Designing a minibinder against a Shewanella DUF4303 domain-containing protein

Target: MTLDYALMARIKAEILRFTTVEVEQFLFAHPDKTFYAFAFDTHAEYAELNLCFNTEVDFQQRLAYYQSGEFAASYQSPEAIQELKFNTGDWEYQCFSTCYLLSEDELQVIQQSLPEDDFSEWEEIARQIRAVFTECLVQFTQTEVYQAIPKTDGFMAFSIDHDEDVADMLAARCL

Starting binder: MTIEERFLRDKAEFERRMAAAGDVSKKEYYFSAMDFYRSWWHRIGDLRRLRRAFLEEVRERLR

Folding the sequences together gives this model.
């Protein structure tokens, strides 16, 4: 099963519009902030897009919190520290804005069309939705609003779904 | 009650509901599991270890 072209085109347009508007409003509200990363944090099963930012100061505070607590041993290696740094669930501005690209009715139609015991069709739909988010992130990086983000050296923009691992995402970018 | 204890309590309730429902299809299980998981999404950074374990349990069920 594949999403139809007109629906995909509508979804792409809305992602870009939403992201541009919300990032612009966010930057206006936080004029003194500099960011090391921006992310799409997504839930394909709801066509849900969450916009996320983090700063180096906020990351260091979160790292110190984990290194001073009962899980300190788990946050000592460079790899674990980098995984924490790009785990959107730990970001100060996790989900500063959220939108849903499909209505409840549209989601229900898709879910009702799926076989009860053959999950491969959902996996393909979910893959298509994640690919749309990734394509739209790339398009957003070409906008004036993106260029206006105050950025550290090595600033990173990425898209990650709830069903994806930060370590795998980071490894793919290095290749 | 810690955030981890709350997660595990709610996960146990989810598991009881699935067991009580009987012979649940892969489709019904997946979307029910994702509804449960979504209620915890904005706290997932504190629960990263438990999140990975839960998502792996879901994948195993779908095999």
């Amino acid at each position: 099963m594949t999403l139809d072209y007109a629906l995909m085109a509508r979804i792409k347009a809305e992602i870009l519009r939403f992201t541009t508007v919300e990032v612009e409003q966010f930057l206006f509200a936080h004029p003194d902030k500099t960011f090391y990363a921006f992310a799409f944090d997504t839930h394909a099963e709801y066509a849900e897009l969450n916009l996320c930012f983090n700063t180096e100061v906020d990351f260091q505070q979160r790292l110190a919190y984990y290194q001073s607590g009962e899980f300190a041993a788990s946050y000592q290696s460079p790899e674990a520290i980098q995984e924490l740094k790009f785990n959107t669930g730990d970001w100060e501005y996790q989900c500063f804005s959220t939108c849903y690209l499909l209505s409840e009715d549209e989601l229900q139609v898709i879910q009702q069309s799926l076989p009860e015991d053959d999950f491969s069709e959902w996996e393909e739909i979910a893959r298509q939705i994640r690919a749309v988010f990734t394509e739209c992130l790339v398009q957003f990086t070409q906008t004036e609003v993106y260029q206006a983000i105050p950025k550290t050296d090595g600033f990173m923009a990425f898209s990650i779904d709830h069903d994806e691992d930060v370590a795998d995402m980071l490894a793919a970018r290095c290749l | 009650m810690t955030i981890e204890e709350r997660f595990l309590r709610d996960k146990a309730e989810f598991e009881r509901r699935m067991a009580a429902a009987g012979d649940v299809s892969k489709k019904e299980y997946y979307f029910s599991a994702m509804d449960f998981y979504r209620s915890w999404w904005h706290r997932i950074g504190d629960l990263r270890r438990l999140r990975r374990a839960f998502l792996e349990e879901v994948r195993e069920r779908l095999r």

The 63-residue binder meets the target mainly through its second and third helices and the loop between them. The target site mixes acidic residues, including D41, E48, E116 and D165, with the rings of H43, Y46, F119, W122 and H162. All structures and binding effects described here are computed, and none has been measured.

Each design makes replacements in the best binder so far, called the template, and is compared with it. Replacements carry forward only when a design becomes the new template.

What follows from F to Y at position 31, D to R at position 35 and L to I at position 62?

Prediction: Computed binding goes down. In the template, F31 rests against target Q111, L114 and W122, D35 hydrogen-bonds to target Y46, and L62 touches target F119. The new design cannot be placed reliably, so the cause stays open.

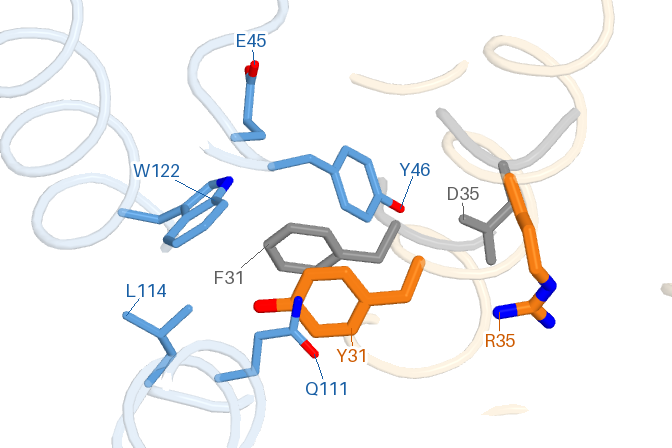
F to Y at position 31 and D to R at position 35, with old side chains gray, new ones orange and target residues, including Y46 and W122, blue. The close-ups each come from a single predicted structure, whose polar contacts are dashed; a bond that most other predictions lack is treated as absent in the text.

How does the binder fare with W to Q at position 41 and R to H at position 52?

Prediction: The pair is predicted to be tolerated, and the template stays. Binder Q41 keeps the tryptophan's hydrogen bond and packing with target H43, while H52 gives up salt bridges to target E83 and D165. New contacts with target Y66 and F71 may compensate.

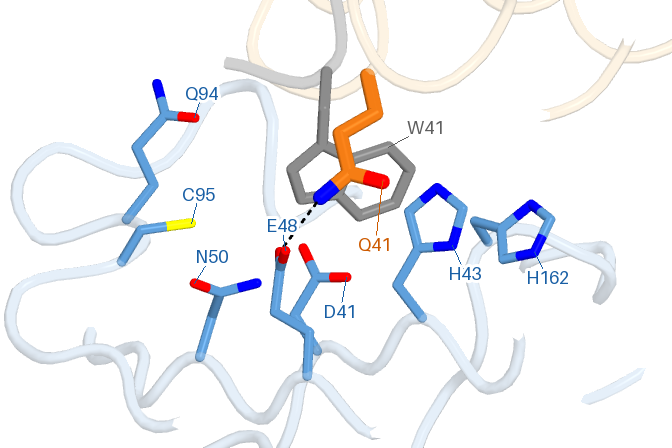
W to Q at position 41, near target D41 and H43.

What about F to N at position 31 with L to F at position 55?

Prediction: These replacements are predicted to be damaging. No dependable pose emerges, but a small polar asparagine plausibly cannot cover target L114 and W122 as phenylalanine does. Binder L55 only grazes the target in the template.

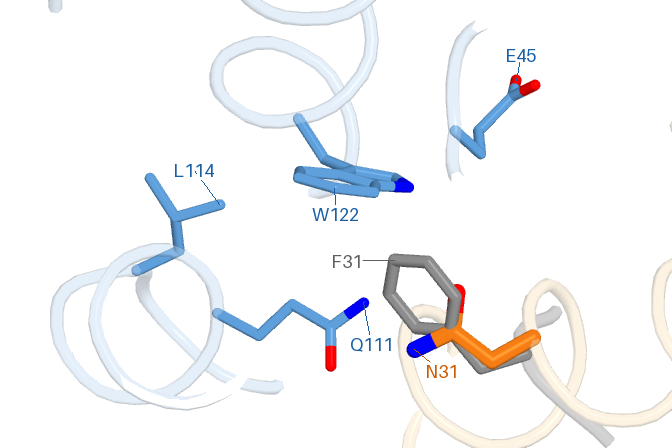
F to N at position 31, near target L114 and W122.

What happens with G to R at position 45 and D to P at position 46?

Prediction: Computed binding goes up, and this design becomes the template. Where glycine offers almost no contact, the binder loop's R45 forms a salt bridge with target D41, hydrogen-bonds to T88 and Q94, and lies against G89 and C95. Proline sacrifices the aspartate's bonds to target R62 and Y66 but removes a negative charge near target D90. Either replacement could contribute.

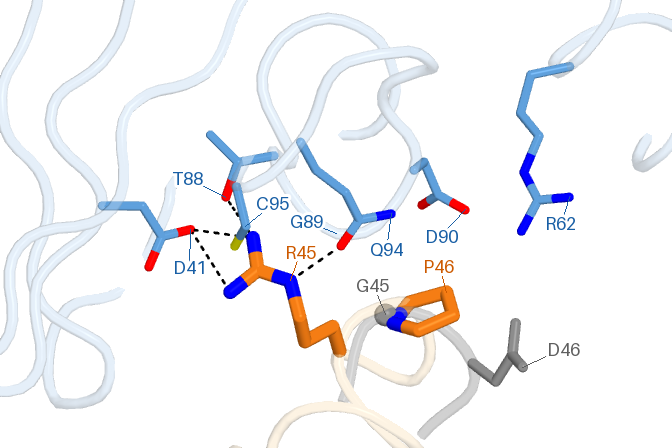
G to R at position 45 and D to P at position 46, near target D41 and D90, with the old binder overlaid on the new pose.

What is the effect of F to R at position 31 and R to P at position 48?

Prediction: Computed binding goes down sharply. With no trustworthy pose, the reasons are inferred: arginine brings charge to the nonpolar patch at target L114 and W122, while proline removes a salt bridge to target E83 and may distort the binder's third helix.

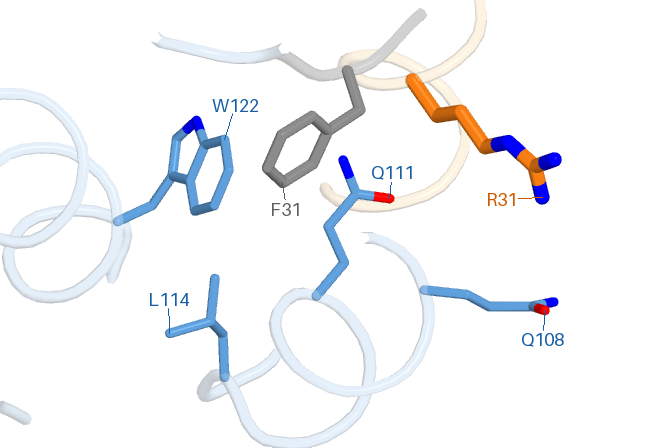
F to R at position 31, near target Q111, L114 and W122.

How do S to R at position 25 and F to Y at position 31 perform?

Prediction: Together they are predicted to be harmful. Binder R25 loses serine's hydrogen bond to target E116. Y31 still touches target Q111 but leaves L114 and W122, perhaps because its hydroxyl suits that patch poorly. Nearby, binder K26 loses its hold on target D117, and K27 its salt bridge to target E116.

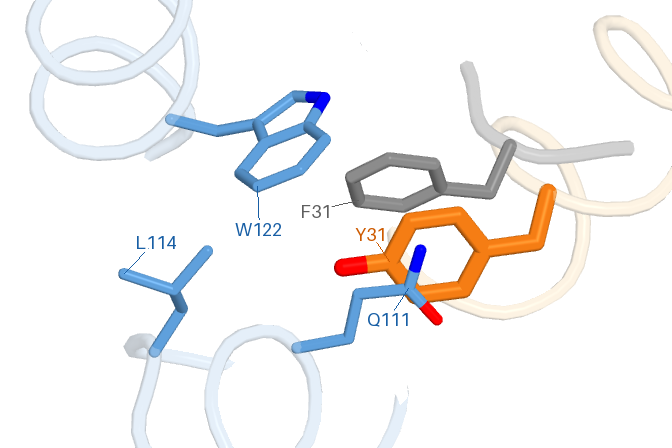
F to Y at position 31, beside target Q111, L114 and W122.

What comes of Y to N at position 37 and R to K at position 45?

Prediction: Computed binding goes down. Binder N37 trades ring packing on target H43 and H162 for a hydrogen bond to H162. K45 stays positive but turns from target D41, T88 and Q94 toward Y75 and E83, suggesting that charge alone cannot reproduce arginine's spread of hydrogen bonds.

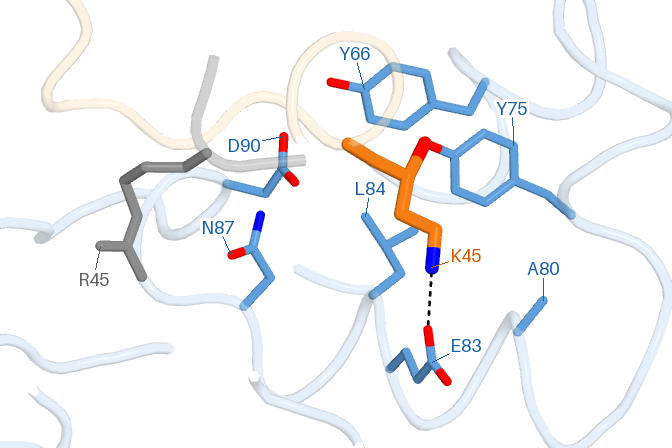
R to K at position 45, near target Y75 and E83, with the old binder overlaid on the new pose.

What if a design combines Y to N at position 30, P to I at position 46 and R to K at position 52?

Prediction: The combination is predicted to be severely damaging. Template Y30 lies against target E45, F119 and W122, a span asparagine probably cannot cover. Binder P46 makes only light contact, and R52 pairs with target D165. The new pose is too uncertain to separate their effects.

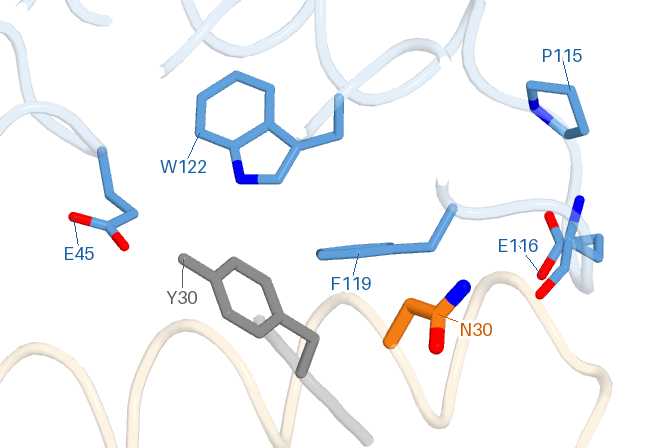
Y to N at position 30, overlaid on the template's pose near target E45, F119 and W122.

What do D to F at position 35 and Y to V at position 37 do?

Prediction: They are predicted to be harmful. Binder F35 cannot keep aspartate's hydrogen bond to target Y46, and the short V37 loses target H43 and scarcely reaches H162. The binder shifts, and its R43 takes over from R45 in pairing with target D41.

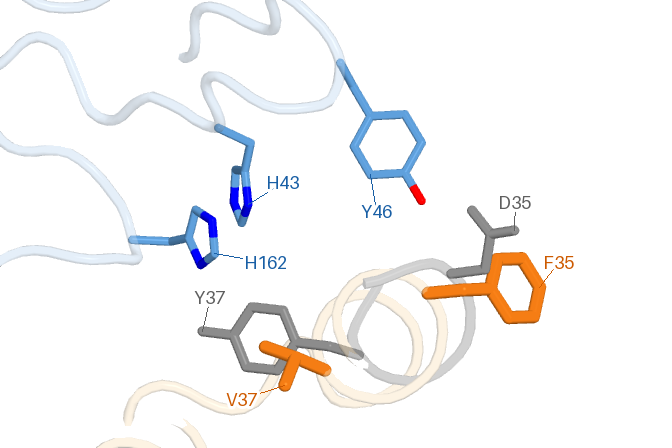
D to F at position 35 and Y to V at position 37, near target H43, Y46 and H162.

What results from F to L at position 31, R to L at position 38 and R to K at position 45?

Prediction: Computed binding goes down steeply. The replacements disturb the template's contacts around target W122, Y46 and D41, respectively. No reliable complex is obtained, so none can be singled out.

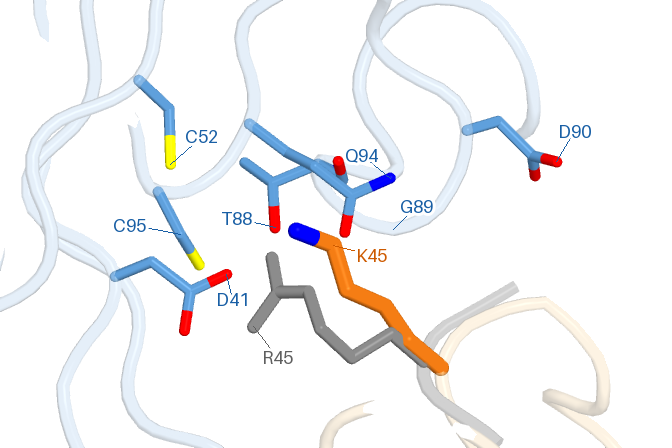
R to K at position 45, overlaid on the template's pose near target D41, T88 and Q94.

How about K to V at position 27 and Y to R at position 30?

Prediction: This pair is predicted to be very harmful. Template K27 hydrogen-bonds to the target backbone at Q111, Q112 and L114 and pairs with E116, none of which a valine side chain can do. Arginine also removes the ring facing target F119 and W122. Where this binder would sit is unclear.

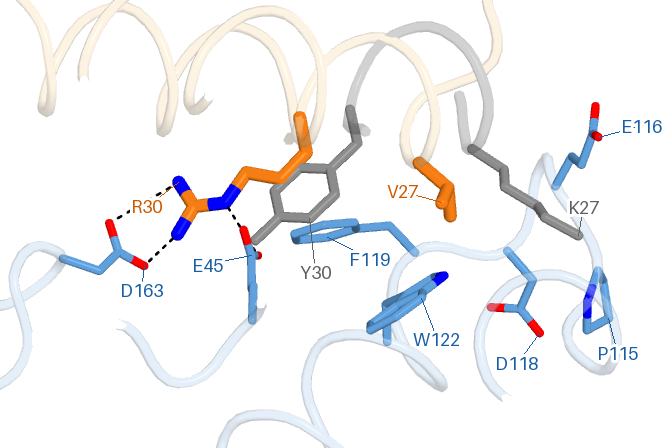
K to V at position 27 and Y to R at position 30, near target E116, F119 and W122.

What changes with F to W at position 31 and M to N at position 34?

Prediction: Computed binding goes down. Binder W31 reaches target E45 and Y46 but loses L114. N34 keeps methionine's contact with target E45 and adds packing and a backbone hydrogen bond to Y46. The contacts do not clearly explain the decline, though losing target L114 may matter.

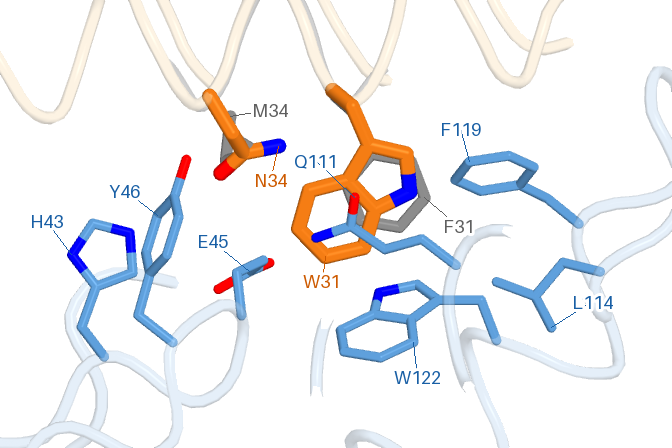
F to W at position 31 and M to N at position 34, near target E45, Y46 and L114.

Where do Y to E at position 30, R to H at position 45 and R to K at position 52 lead?

Prediction: The set is predicted to be strongly damaging. It yields no credible pose. Glutamate would put a negative charge beside target E45 in place of a ring, and histidine is probably too short and too weakly charged to pair with target D41 as arginine does.

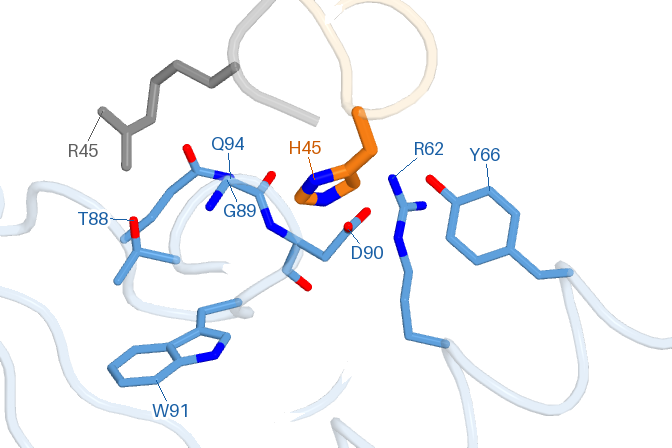
R to H at position 45, overlaid on the template's pose near target T88, D90 and Q94.

What is expected from R to Y at position 45 and R to K at position 52?

Prediction: Computed binding goes down. Binder K52 preserves the salt bridge to target D165, whereas Y45 retains only the contact with target G89. The lost bonds to target D41, T88 and Q94 are the likelier cause.

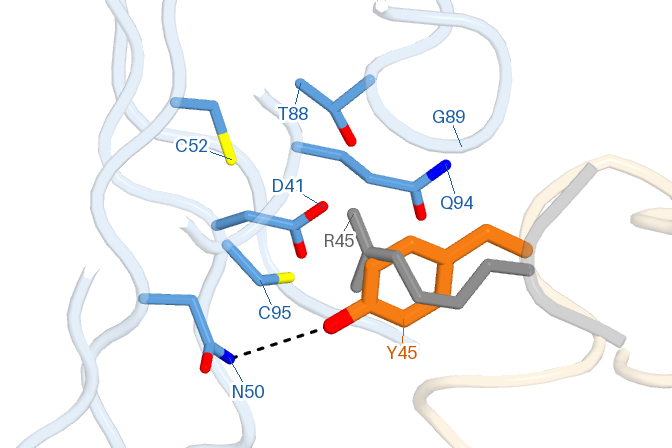
R to Y at position 45, near target D41, G89 and Q94.

How does the binder respond to K to H at position 26 and R to Y at position 38?

Prediction: The pair is predicted to be advantageous, making this the new template. Binder H26 keeps the backbone hydrogen bonds to target E116 and D117. Where R38 touches only target Y46, Y38 fits against H43, Y46 and E48 and hydrogen-bonds to E48 and Y100. A ring tipped with a hydroxyl seems well matched to this aromatic and polar patch, although it is not tested alone.

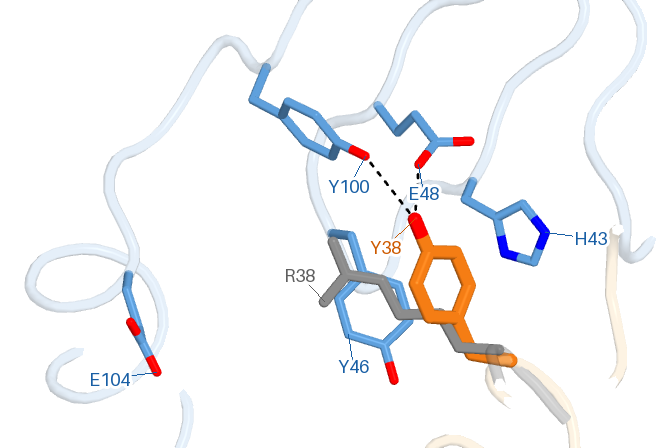
R to Y at position 38, near target H43, Y46, E48 and Y100.

What follows from Y to F at position 30 and R to H at position 59?

Prediction: Computed binding goes down. Binder F30 keeps the ring packing but, lacking a hydroxyl, loses the hydrogen bonds to target E45 and W122. H59 hydrogen-bonds to target D163 without arginine's salt bridge. Either loss could be responsible.

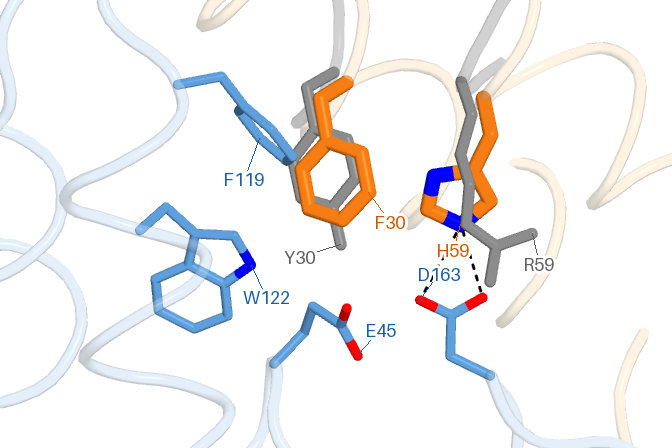
Y to F at position 30 and R to H at position 59, near target E45, W122 and D163.

What happens with K to H at position 11, A to R at position 21 and R to H at position 59?

Prediction: These replacements are predicted to be helpful, and all enter the template. Binder positions 11 and 21, in the first helix, have no lasting target contact before or after. H59 gives up the salt bridge but hydrogen-bonds to target D163 and nestles against it and F119. This hints that the missing hydroxyl at position 30 hurts the previous design, though indirect effects from the first helix remain possible.

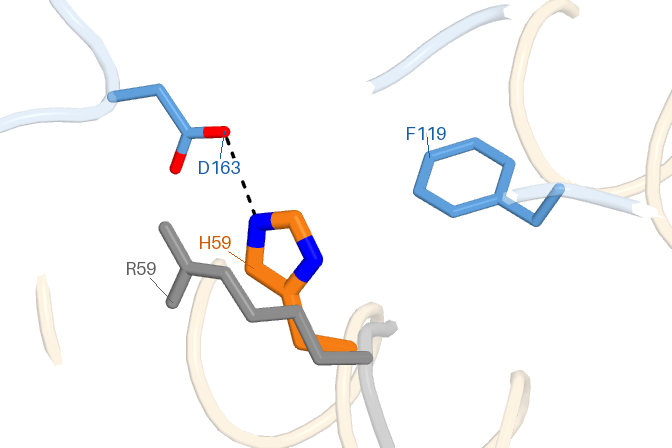
R to H at position 59, near target F119 and D163.

What about K to L at position 27 with L to F at position 55?

Prediction: Computed binding goes down. Binder L27 still touches target L114 and E116 but loses lysine's salt bridge and its hydrogen bonds to the backbone of Q111 and L114. Nearby, binder Y30 loses its bond to target W122, and F31 leaves target L114. Binder F55 keeps leucine's partners, so position 27 is the likelier cause.

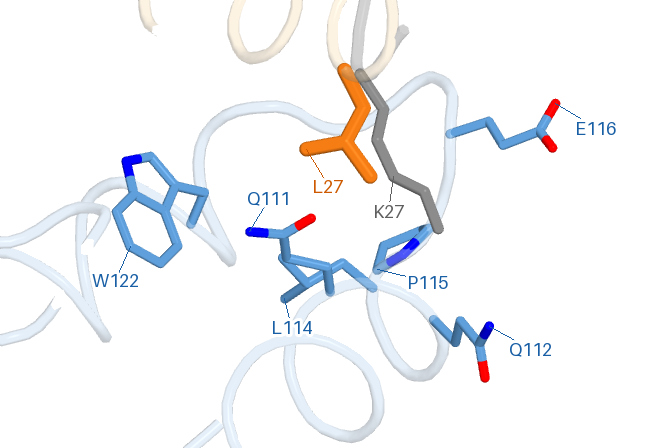
K to L at position 27, near target Q111, L114 and E116.

The best design overall carries H11, R21, H26, Y38, R45, P46 and H59. Its computed binding is far better than the starting binder's, and its interface is modelled with confidence.

Final binder: MTIEERFLRDHAEFERRMAARGDVSHKEYYFSAMDFYYSWWHRIRPLRRLRRAFLEEVHERLR

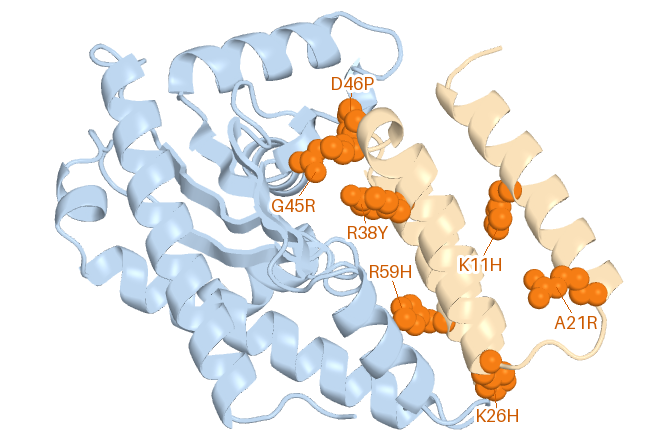
The final complex, with the target pale blue, the binder pale orange and side chains that differ from the start as orange spheres.

Against this target, the predictions favor a second helix with lysine at position 27 for target E116 and the nearby backbone, tyrosine at 30 for target E45, F119 and W122, and phenylalanine at 31 for target L114 and W122. Further along, they favor aspartate at 35 for target Y46, tyrosine at 37 against target H162, and tyrosine at 38 bonding to target E48 and Y100. In the loop, arginine at 45 reaches target D41, T88 and Q94, with an uncharged proline beside it. Binder positions 41, 52 and 59 appear more forgiving.

Because replacements always come in groups, these individual preferences are inferences. The predictions argue against a nonpolar side chain at 27, losing the ring or hydroxyl at 30, anything larger, smaller or more polar than phenylalanine at 31, and exchanging arginine at 45, even for lysine.